The target was the bromodomain of human bromodomain testis-specific protein.

Target sequence: RLTNQLQYLQKVVLKDLWKHSFSWPFQRPVDAVKLQLPDYYTIIKNPMDLNTIKKRLENKYYAKASECIEDFNTMFSNCYLYNKPGDDIVLMAQALEKLFMQKLSQM

Starting nanobody, numbered sequentially rather than by an antibody scheme: QVQLVETGGGLVQPGGSLRLSCTASGFTVRDYFMNWVRQAPGKGLEWLSRIFPGSDLTKYADSVKGRFTISRDNAKNTLYLQMNSLQPDDTAVYFCARDTQVAPVYRPEFDSWGQGTQVTVSS

A model of the two together, with the target as the first chain:
Amino acid sequence: RLTNQLQYLQKVVLKDLWKHSFSWPFQRPVDAVKLQLPDYYTIIKNPMDLNTIKKRLENKYYAKASECIEDFNTMFSNCYLYNKPGDDIVLMAQALEKLFMQKLSQM
Amino acid sequence: QVQLVETGGGLVQPGGSLRLSCTASGFTVRDYFMNWVRQAPGKGLEWLSRIFPGSDLTKYADSVKGRFTISRDNAKNTLYLQMNSLQPDDTAVYFCARDTQVAPVYRPEFDSWGQGTQVTVSS
């Protein structure tokens, strides 16, 4: 079931993040085997990405907006946890997170 | 097919300036991390600068910070390196390189390179 807030997360927040030029590394689940990252799933216990969030919104997986917001925050936090401060990918995640928070404030 | 072509190298006196160009085909430079790298005679590759996709965010190696400026002209699909206050130890072959970030994991790997352009700084 989609609430008005869940529709906003789908139609505004996710849409705007997806078209941001920094979003494409976050648009698919991390494939740690293909990328040769043997420690990724040891460090990251709750993988998350924009396509998983998109499918969860489309399939009405979320009961309330806070669950969806938690998945977005998990995606950003995973990037910060696995990588180092100042890494280029962390800077990209920080820019996306700022856009995310800006869009949430308008909800 | 991806191609990167560097131009603008040459001989310059110490203290001089040069602007290198890197013209891309087969992809849009704005959508990728673009980099400048150099290789001095008898040395390994040295990363110099990076410009982020879709923005004016840039990074520089300490060795060139304040002297070199990376920029991009999206209409011409061209990357630039403005080099000022050149010194003899800036003598090198300069390459532009494309980096594709495919995951939210730091992975400094260049997937495409130009042929390089020679810069020689000598009195």
């Amino acid at each position: 079931r989609l609430t008005n807030q869940l529709q906003y997360l789908q139609k505004v927040v996710l849409k705007d993040l997806w078209k941001h030029s920094f979003s494409w590394p976050f648009q698919r689940p991390v494939d740690a085997v293909k990328l040769q990252l043997p420690d990724y799933y040891t460090i990251i216990k709750n993988p998350m990405d924009l396509n998983t969030i998109k499918k969860r919104l489309e399939n009405k997986y979320y009961a309330k907006a806070s669950e969806c917001i938690e998945d977005f925050n998990t995606m950003f936090s995973n990037c910060y946890l696995y990588n180092k401060p100042g890494d280029d990918i962390v800077l990209m995640a920080q820019a996306l997170e700022k856009l995310f928070m800006q869009k949430l404030s308008q909800m | 097919q991806v191609q990167l072509v560097e131009t603008g190298g040459g001989l310059v006196q110490p203290g001089g300036s040069l602007r290198l160009s890197c013209t891309a085909s087969g992809f849009t430079v704005r959508d990728y991390f673009m980099n400048w790298v150099r290789q001095a005679p008898g040395k390994g590759l040295e990363w110099l600068s990076r410009i982020f996709p879709g923005s004016d965010l840039t990074k520089y190696a300490d060795s060139v910070k304040g002297r070199f400026t990376i920029s991009r002209d999206n209409a011409k699909n061209t990357l630039y390196l403005q080099m000022n206050s050149l010194q003899p130890d800036d003598t090198a072959v300069y390459f532009c390189a494309r980096d594709t970030q495919v995951a939210p994991v730091y992975r400094p790997e260049f997937d495409s390179w130009g042929q390089g352009t020679q810069v020689t700084v000598s009195s």

All structures and binding effects described here were computed, and only experiments could confirm them.

## Variant 1: position 104

Pro104→Gly loosened the binder's predicted hold on the target relative to the starting design, which served as the first reference. In CDR3, the proline had rested against target Phe26, Val30, Cys79 and Ile89, while its backbone hydrogen-bonded to target Asn83. With glycine, no reliable bound structure emerged. Removing the ring probably cost both hydrophobic contact and loop rigidity.

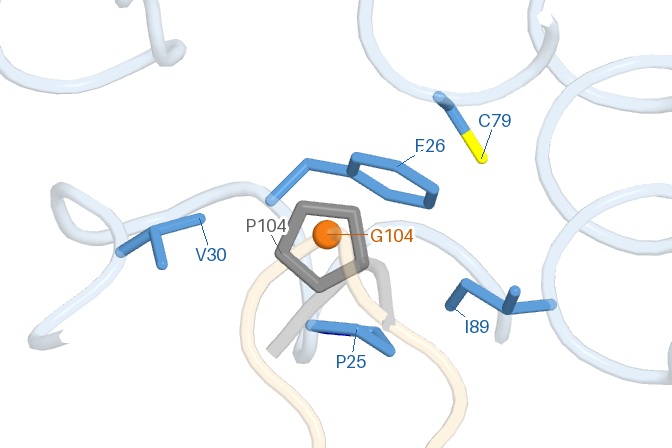
Pro104→Gly, with the old side chain in gray, the new residue in orange, and target Pro25, Phe26, Val30, Cys79 and Ile89 in blue. Dashes in these pictures mark polar contacts in a single prediction; some don't hold up in repeat predictions, and the text doesn't count them.

## Variant 2: positions 52 and 59

With Phe52→Lys + Lys59→Ser, predicted binding deteriorated. In CDR2, Phe52 had lain against target Phe22, Asp88, Leu91 and Met92, while Lys59 formed a salt bridge with target Asp88 and a hydrogen bond to the backbone of target Gly86. The variant could not be placed with confidence. Either bringing a charge to a largely nonpolar patch or removing the salt bridge could have been responsible.

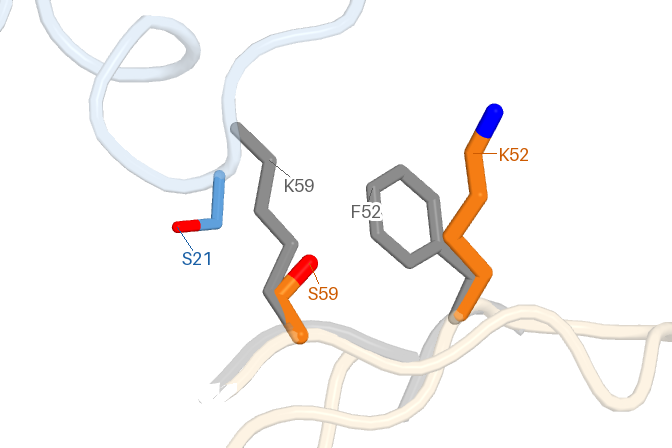
Phe52→Lys + Lys59→Ser with target Ser21, the old binder superimposed on the new pose.

## Variant 3: positions 33 and 52

The variant Phe33→Trp + Phe52→Arg showed a loss in computed affinity. Phe33 of CDR1 had shared target Asp88 and Met92 with binder Phe52, and the new arrangement was uncertain. Arginine may have suited this surface as poorly as lysine, but crowding by the larger tryptophan was also possible.

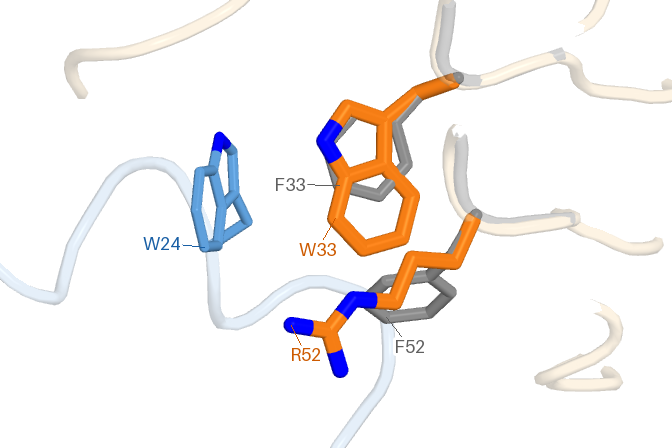
Phe33→Trp + Phe52→Arg with target Trp24, the old binder superimposed on the new pose.

## Variant 4: position 102

Val102→Tyr left the modelled grip weaker than that of the reference. This CDR3 valine had contacted target Trp24, whereas the tyrosine variant had no dependable pose. The starting loop may have accommodated a compact side chain more easily than a large ring.

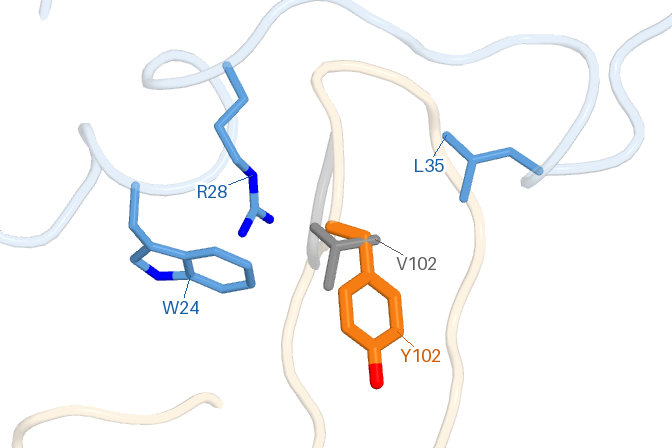
Val102→Tyr beside target Trp24, Arg28 and Leu35.

## Variant 5: positions 30 and 109

With Arg30→Gly + Glu109→Val, predicted binding held steady, and the starting design remained the reference. Neither Arg30 in CDR1 nor Glu109 in CDR3 had made a lasting target contact. That fitted the neutral result, although the variant's own placement was uncertain.

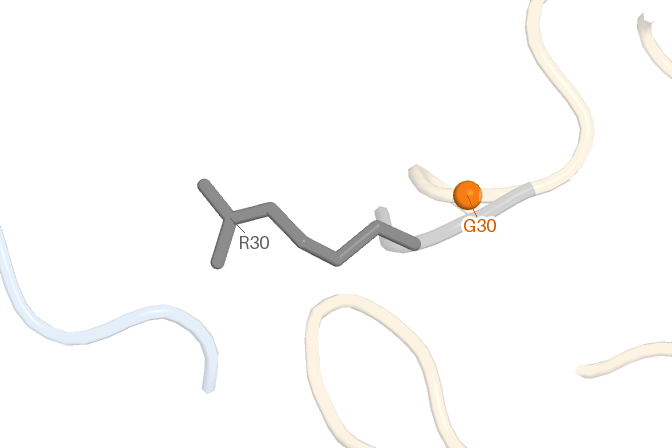
Arg30→Gly, with no target residue close enough to be drawn.

## Variant 6: positions 100 and 103

Thr100→Glu + Ala103→Gly brought a loss in expected affinity. Within CDR3, Thr100 had leaned on target Trp24, and Ala103 had grazed target Pro25, Leu35 and Ile89. The new contacts could not be established. A charge beside the indole ring or a more flexible backbone might each have been unfavorable.

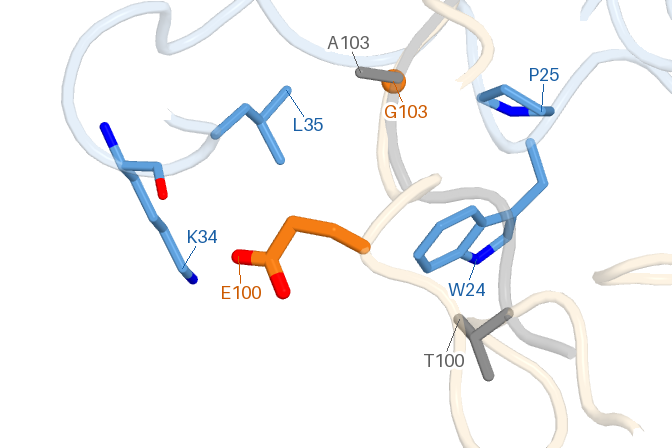
Thr100→Glu + Ala103→Gly near target Trp24, Pro25, Lys34 and Leu35.

## Variant 7: position 99

Asp99→Ser tightened the predicted hold, and this variant became the reference. Neither residue at this CDR3 position touched the target consistently, so direct contacts did not explain the gain. Exchanging a carboxylate for a small, neutral side chain may have helped the loop adopt its bound shape.

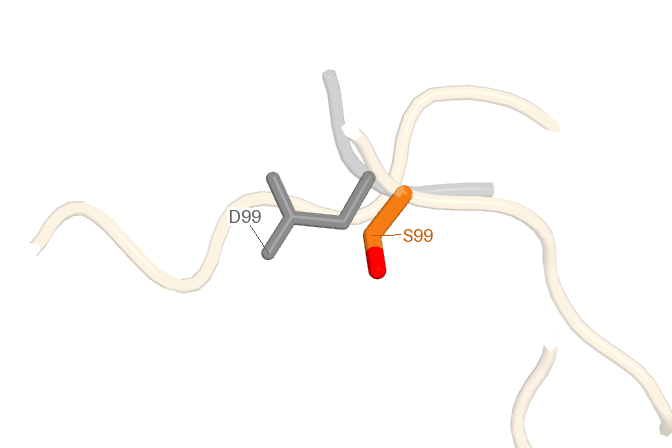
Asp99→Ser, with no target residue near enough to appear.

## Variant 8: positions 31 and 100

With Asp31→Trp + Thr100→Ser, computed binding fell below the new reference. In CDR1, Trp31 reached target Ser21 and Trp24, where the aspartate had made no stable contact. Neither threonine nor serine at binder position 100 engaged the target steadily in this background.

Binder Tyr32 and Gln101 also gained contacts with target Trp24, but Phe52 lost target Asp88 and Met92, and binder Leu57 lost target Leu91. The new interactions apparently came at the expense of more useful CDR2 packing.

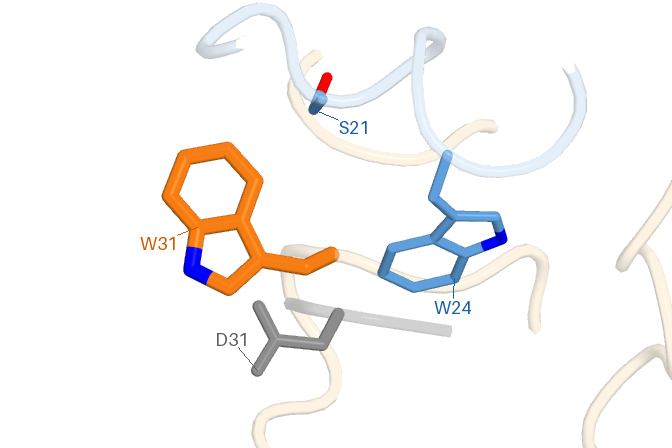
Asp31→Trp beside target Ser21 and Trp24.

## Variant 9: positions 55 and 104

The variant Ser55→Asp + Pro104→Gly showed a large loss in predicted affinity. Ser55 in CDR2 had sat against target Phe22, and binder Pro104 against target Phe26, Val30 and Cys79. No trustworthy complex emerged. The glycine had already been unfavorable alone, and a negative charge beside an aromatic ring may have added to the cost.

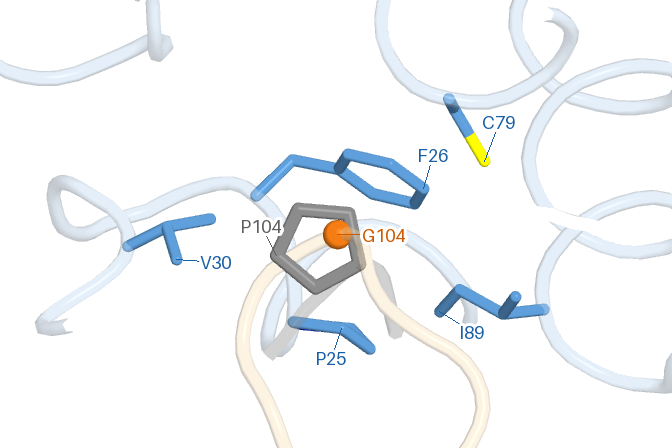
Pro104→Gly among target Pro25, Phe26, Val30, Cys79 and Ile89.

## Variant 10: positions 102 and 109

Val102→Tyr + Glu109→Ala strengthened the modelled hold, and both substitutions joined Ser99 in the reference. Val102 had only brushed target Trp24, Pro25 and Leu35, and the tyrosine made similarly light contact with Trp24, Pro25 and Arg28. Binder position 109 still had no steady partner, while binder Gln101 gained packing against target Ile89.

The same tyrosine had been unfavorable in variant 4. Ser99 or Ala109 may have helped the loop accommodate it, or Ala109 may have supplied the benefit itself.

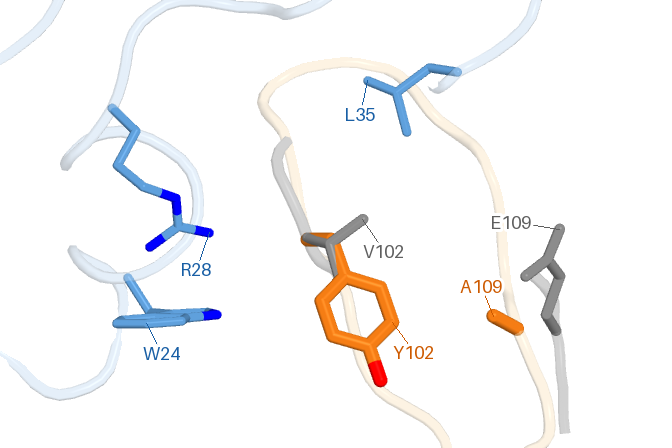
Val102→Tyr + Glu109→Ala, shown with target Trp24, Arg28 and Leu35.

## Variant 11: positions 33 and 104

With Phe33→Leu + Pro104→Gly, predicted binding declined. Leu33 contacted target Trp24 instead of Asp88 and Met92. Gly104 kept the backbone hydrogen bond to target Asn83 and added one to the backbone of target Pro25, but the packing against target Phe26, Val30 and Cys79 disappeared. Hydrogen bonding seemed a poor replacement for the proline ring, although the leucine may also have contributed.

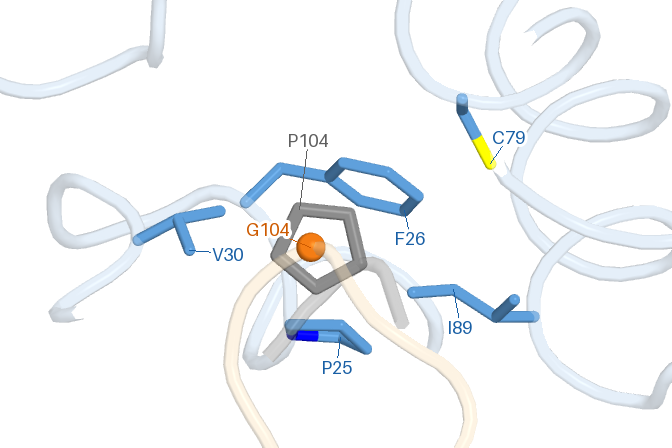
Pro104→Gly with target Pro25, Phe26, Val30, Cys79 and Ile89.

## Variant 12: positions 59 and 103

Lys59→Tyr + Ala103→Val produced a large drop in computed affinity. Tyrosine could not reproduce the lysine's salt bridge to target Asp88, and valine added bulk where alanine had skimmed target Pro25, Leu35 and Ile89. The binder's placement became unreliable, and this variant alone could not separate the two effects.

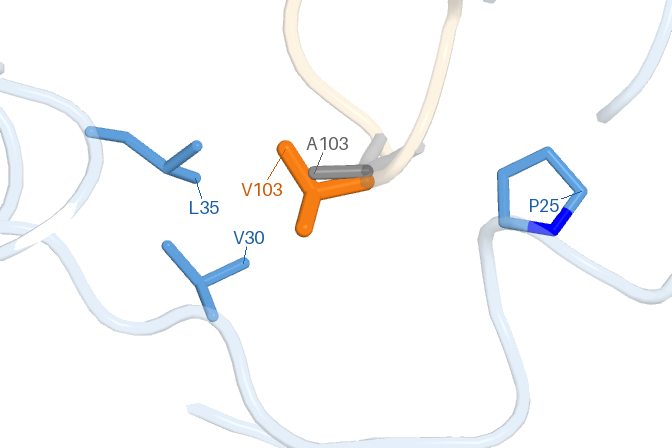
Ala103→Val near target Pro25, Val30 and Leu35.

## Variant 13: positions 52 and 59

Phe52→Ile + Lys59→Tyr left the predicted hold far looser. Isoleucine remained hydrophobic but lacked the flat ring that had spanned target Phe22, Asp88, Leu91 and Met92, and the positive charge facing Asp88 was again removed. No convincing pose was found. Ring shape, charge pairing or both probably mattered here.

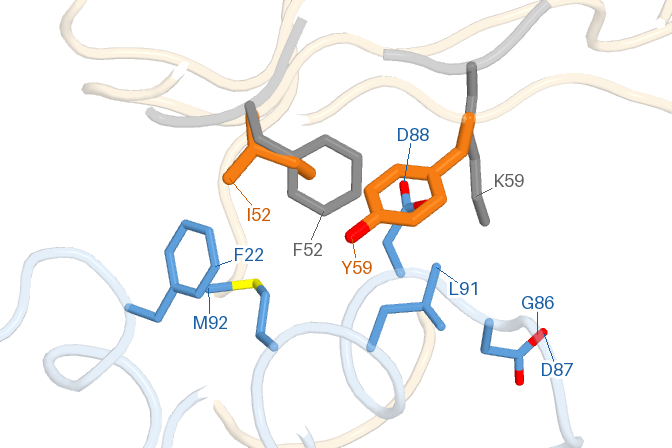
Phe52→Ile + Lys59→Tyr with target Phe22, Gly86, Asp87, Asp88, Leu91 and Met92.

## Variant 14: positions 50 and 53

With Arg50→Asn + Pro53→Ile, modelled binding improved slightly, and both CDR2 substitutions were carried forward. Asn50 replaced the arginine's salt bridge to target Asp88 with a hydrogen bond. Ile53 kept the backbone hydrogen bond to target Ser21 and added contact with target Phe22, while binder Lys59 gained contact with target Leu91. A neutral donor at position 50 appeared sufficient, perhaps because Lys59 still supplied a countercharge.

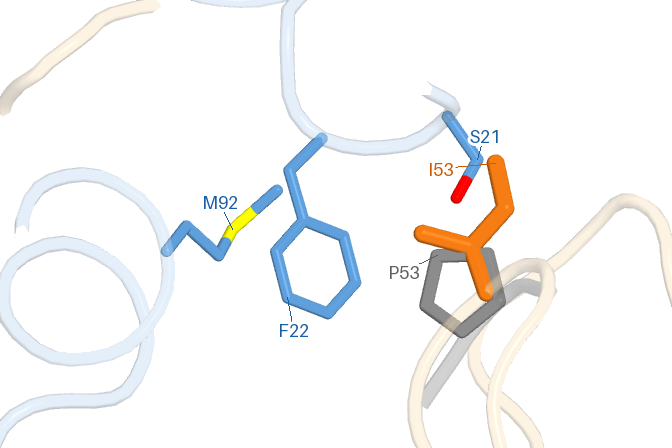
Pro53→Ile beside target Ser21, Phe22 and Met92.

## Variant 15: positions 52 and 53

The variant Phe52→Tyr + Ile53→Pro lost predicted affinity against the updated reference. Tyr52 retained the phenylalanine's packing partners and added a hydrogen bond to target Asp88, while Pro53 still engaged target Ser21 and Phe22. However, binder Leu57 lost target Leu91, and binder Tyr106 lost target Asp88. The new hydrogen bond may not have repaid the cost of stripping water from the hydroxyl and shifting its neighbors.

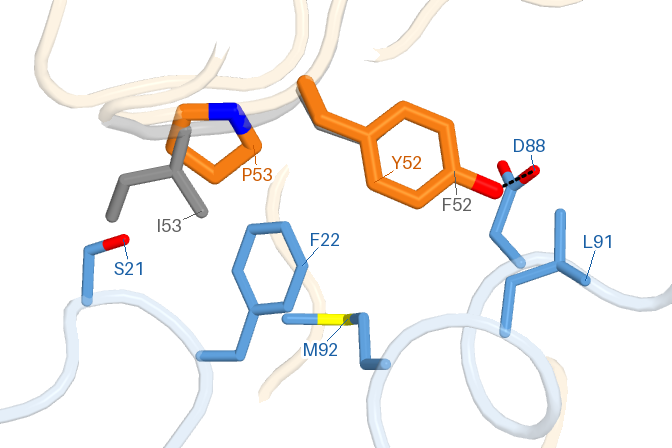
Phe52→Tyr + Ile53→Pro with target Ser21, Phe22, Asp88, Leu91 and Met92.

## Variant 16: position 103

Ala103→Val left the computed hold about as it was, and the substitution was not kept. Valine settled against target Leu35, which alanine had only grazed, and binder Gly54 gained a backbone hydrogen bond to target Ser21. In exchange, binder Pro104 lost target Cys79 and binder Leu57 lost target Leu91. This tolerance pointed to Lys59→Tyr as the main liability in variant 12, although the backgrounds differed.

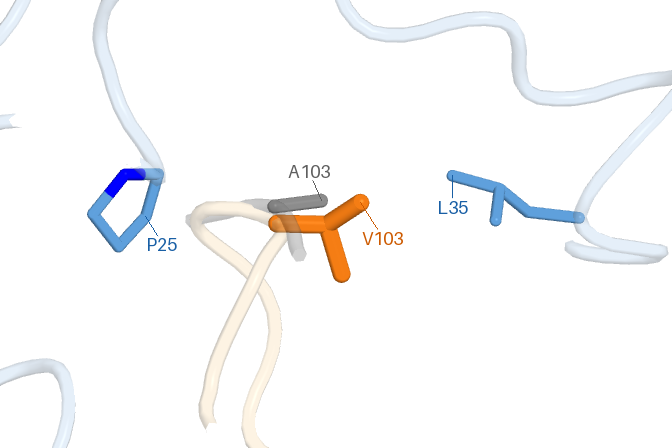
Ala103→Val beside target Pro25 and Leu35.

## Variant 17: position 53

With Ile53→Pro, predicted binding was essentially unchanged, and the reference kept isoleucine. Proline preserved the backbone hydrogen bond to target Ser21, and binder Gly54 added another, but position 53 lost target Phe22 and binder Leu57 lost target Leu91. This neutral reversal implicated Tyr52 in the decline of variant 15. It also hinted that Asn50 contributed to the slight gain of variant 14.

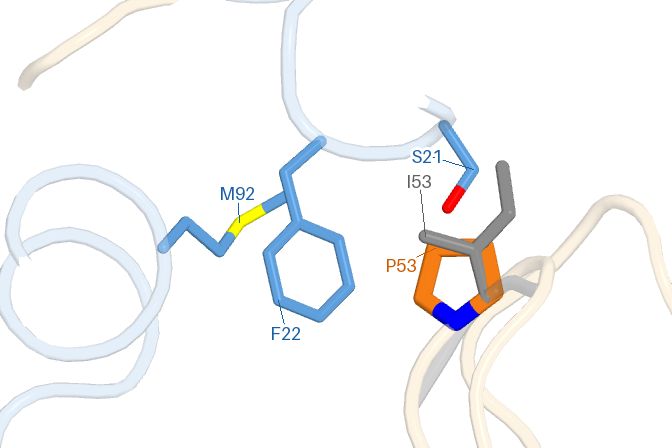
Ile53→Pro near target Ser21, Phe22 and Met92.

## Variant 18: positions 103 and 107

Ala103→Leu + Arg107→Phe caused a large loss in expected affinity. In CDR3, Ala103 had lightly touched target Pro25, Leu35 and Ile89, and Arg107 had hydrogen-bonded to the backbone of Leu35. The bound geometry became uncertain. Leucine may have been too large, and the phenylalanine side chain could not donate that hydrogen bond, so either substitution could have been at fault.

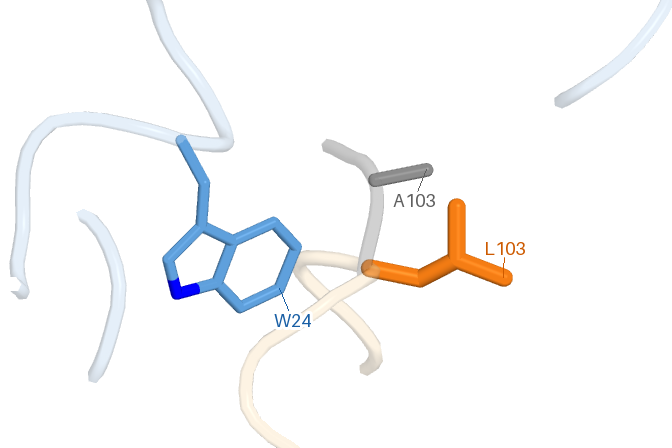
Ala103→Leu with target Trp24, the old binder superimposed on the new pose.

## The resulting design

The best design was variant 14, carrying Arg50→Asn + Pro53→Ile + Asp99→Ser + Val102→Tyr + Glu109→Ala. It was predicted to bind far better than the starting nanobody, and its interface was modelled with moderate confidence.

Final sequence: QVQLVETGGGLVQPGGSLRLSCTASGFTVRDYFMNWVRQAPGKGLEWLSNIFIGSDLTKYADSVKGRFTISRDNAKNTLYLQMNSLQPDDTAVYFCARSTQYAPVYRPAFDSWGQGTQVTVSS

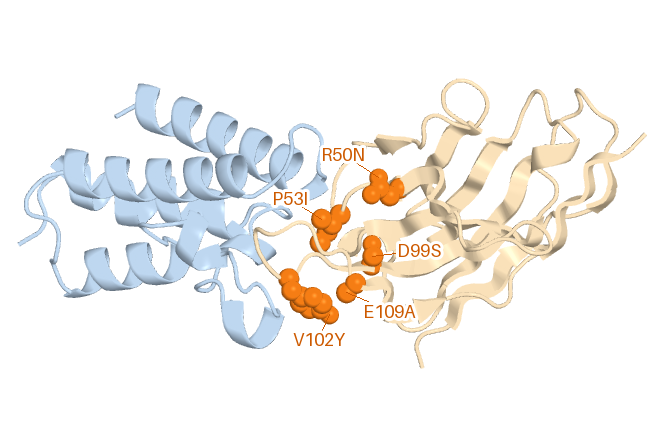
The whole final complex, with the target in pale blue, the binder in pale orange and side chains that differ from the start as orange spheres.

## What the predictions favored

In CDR3, the predictions favored proline at 104, with its ring against target Phe26, Val30 and Cys79 and its backbone bonded to Asn83. Beside it, binder Val105 met target Leu37, Tyr40 and Tyr82, and binder Tyr106 met target Asn83, Asp87 and Asp88, although neither was varied. Binder position 103 accepted alanine or valine, and Arg107 supplied a hydrogen bond to the target backbone. Both clear gains included replacing an acidic CDR3 residue that lacked steady target contact with a small neutral one, but only Ser99 was tested alone.

In CDR1 and CDR2, the preferred designs kept phenylalanine at 33 and 52 against the patch around target Met92, and offered target Asp88 a lysine at 59 and a hydrogen-bond donor at 50. Binder position 53 accepted proline or isoleucine.

The predictions argued most directly against glycine at binder position 104. On the evidence of paired substitutions, they also discouraged replacing binder Phe33, Phe52 or Lys59, combining leucine at 103 with the loss of Arg107, and adding contacts around target Trp24 at the expense of CDR2 packing.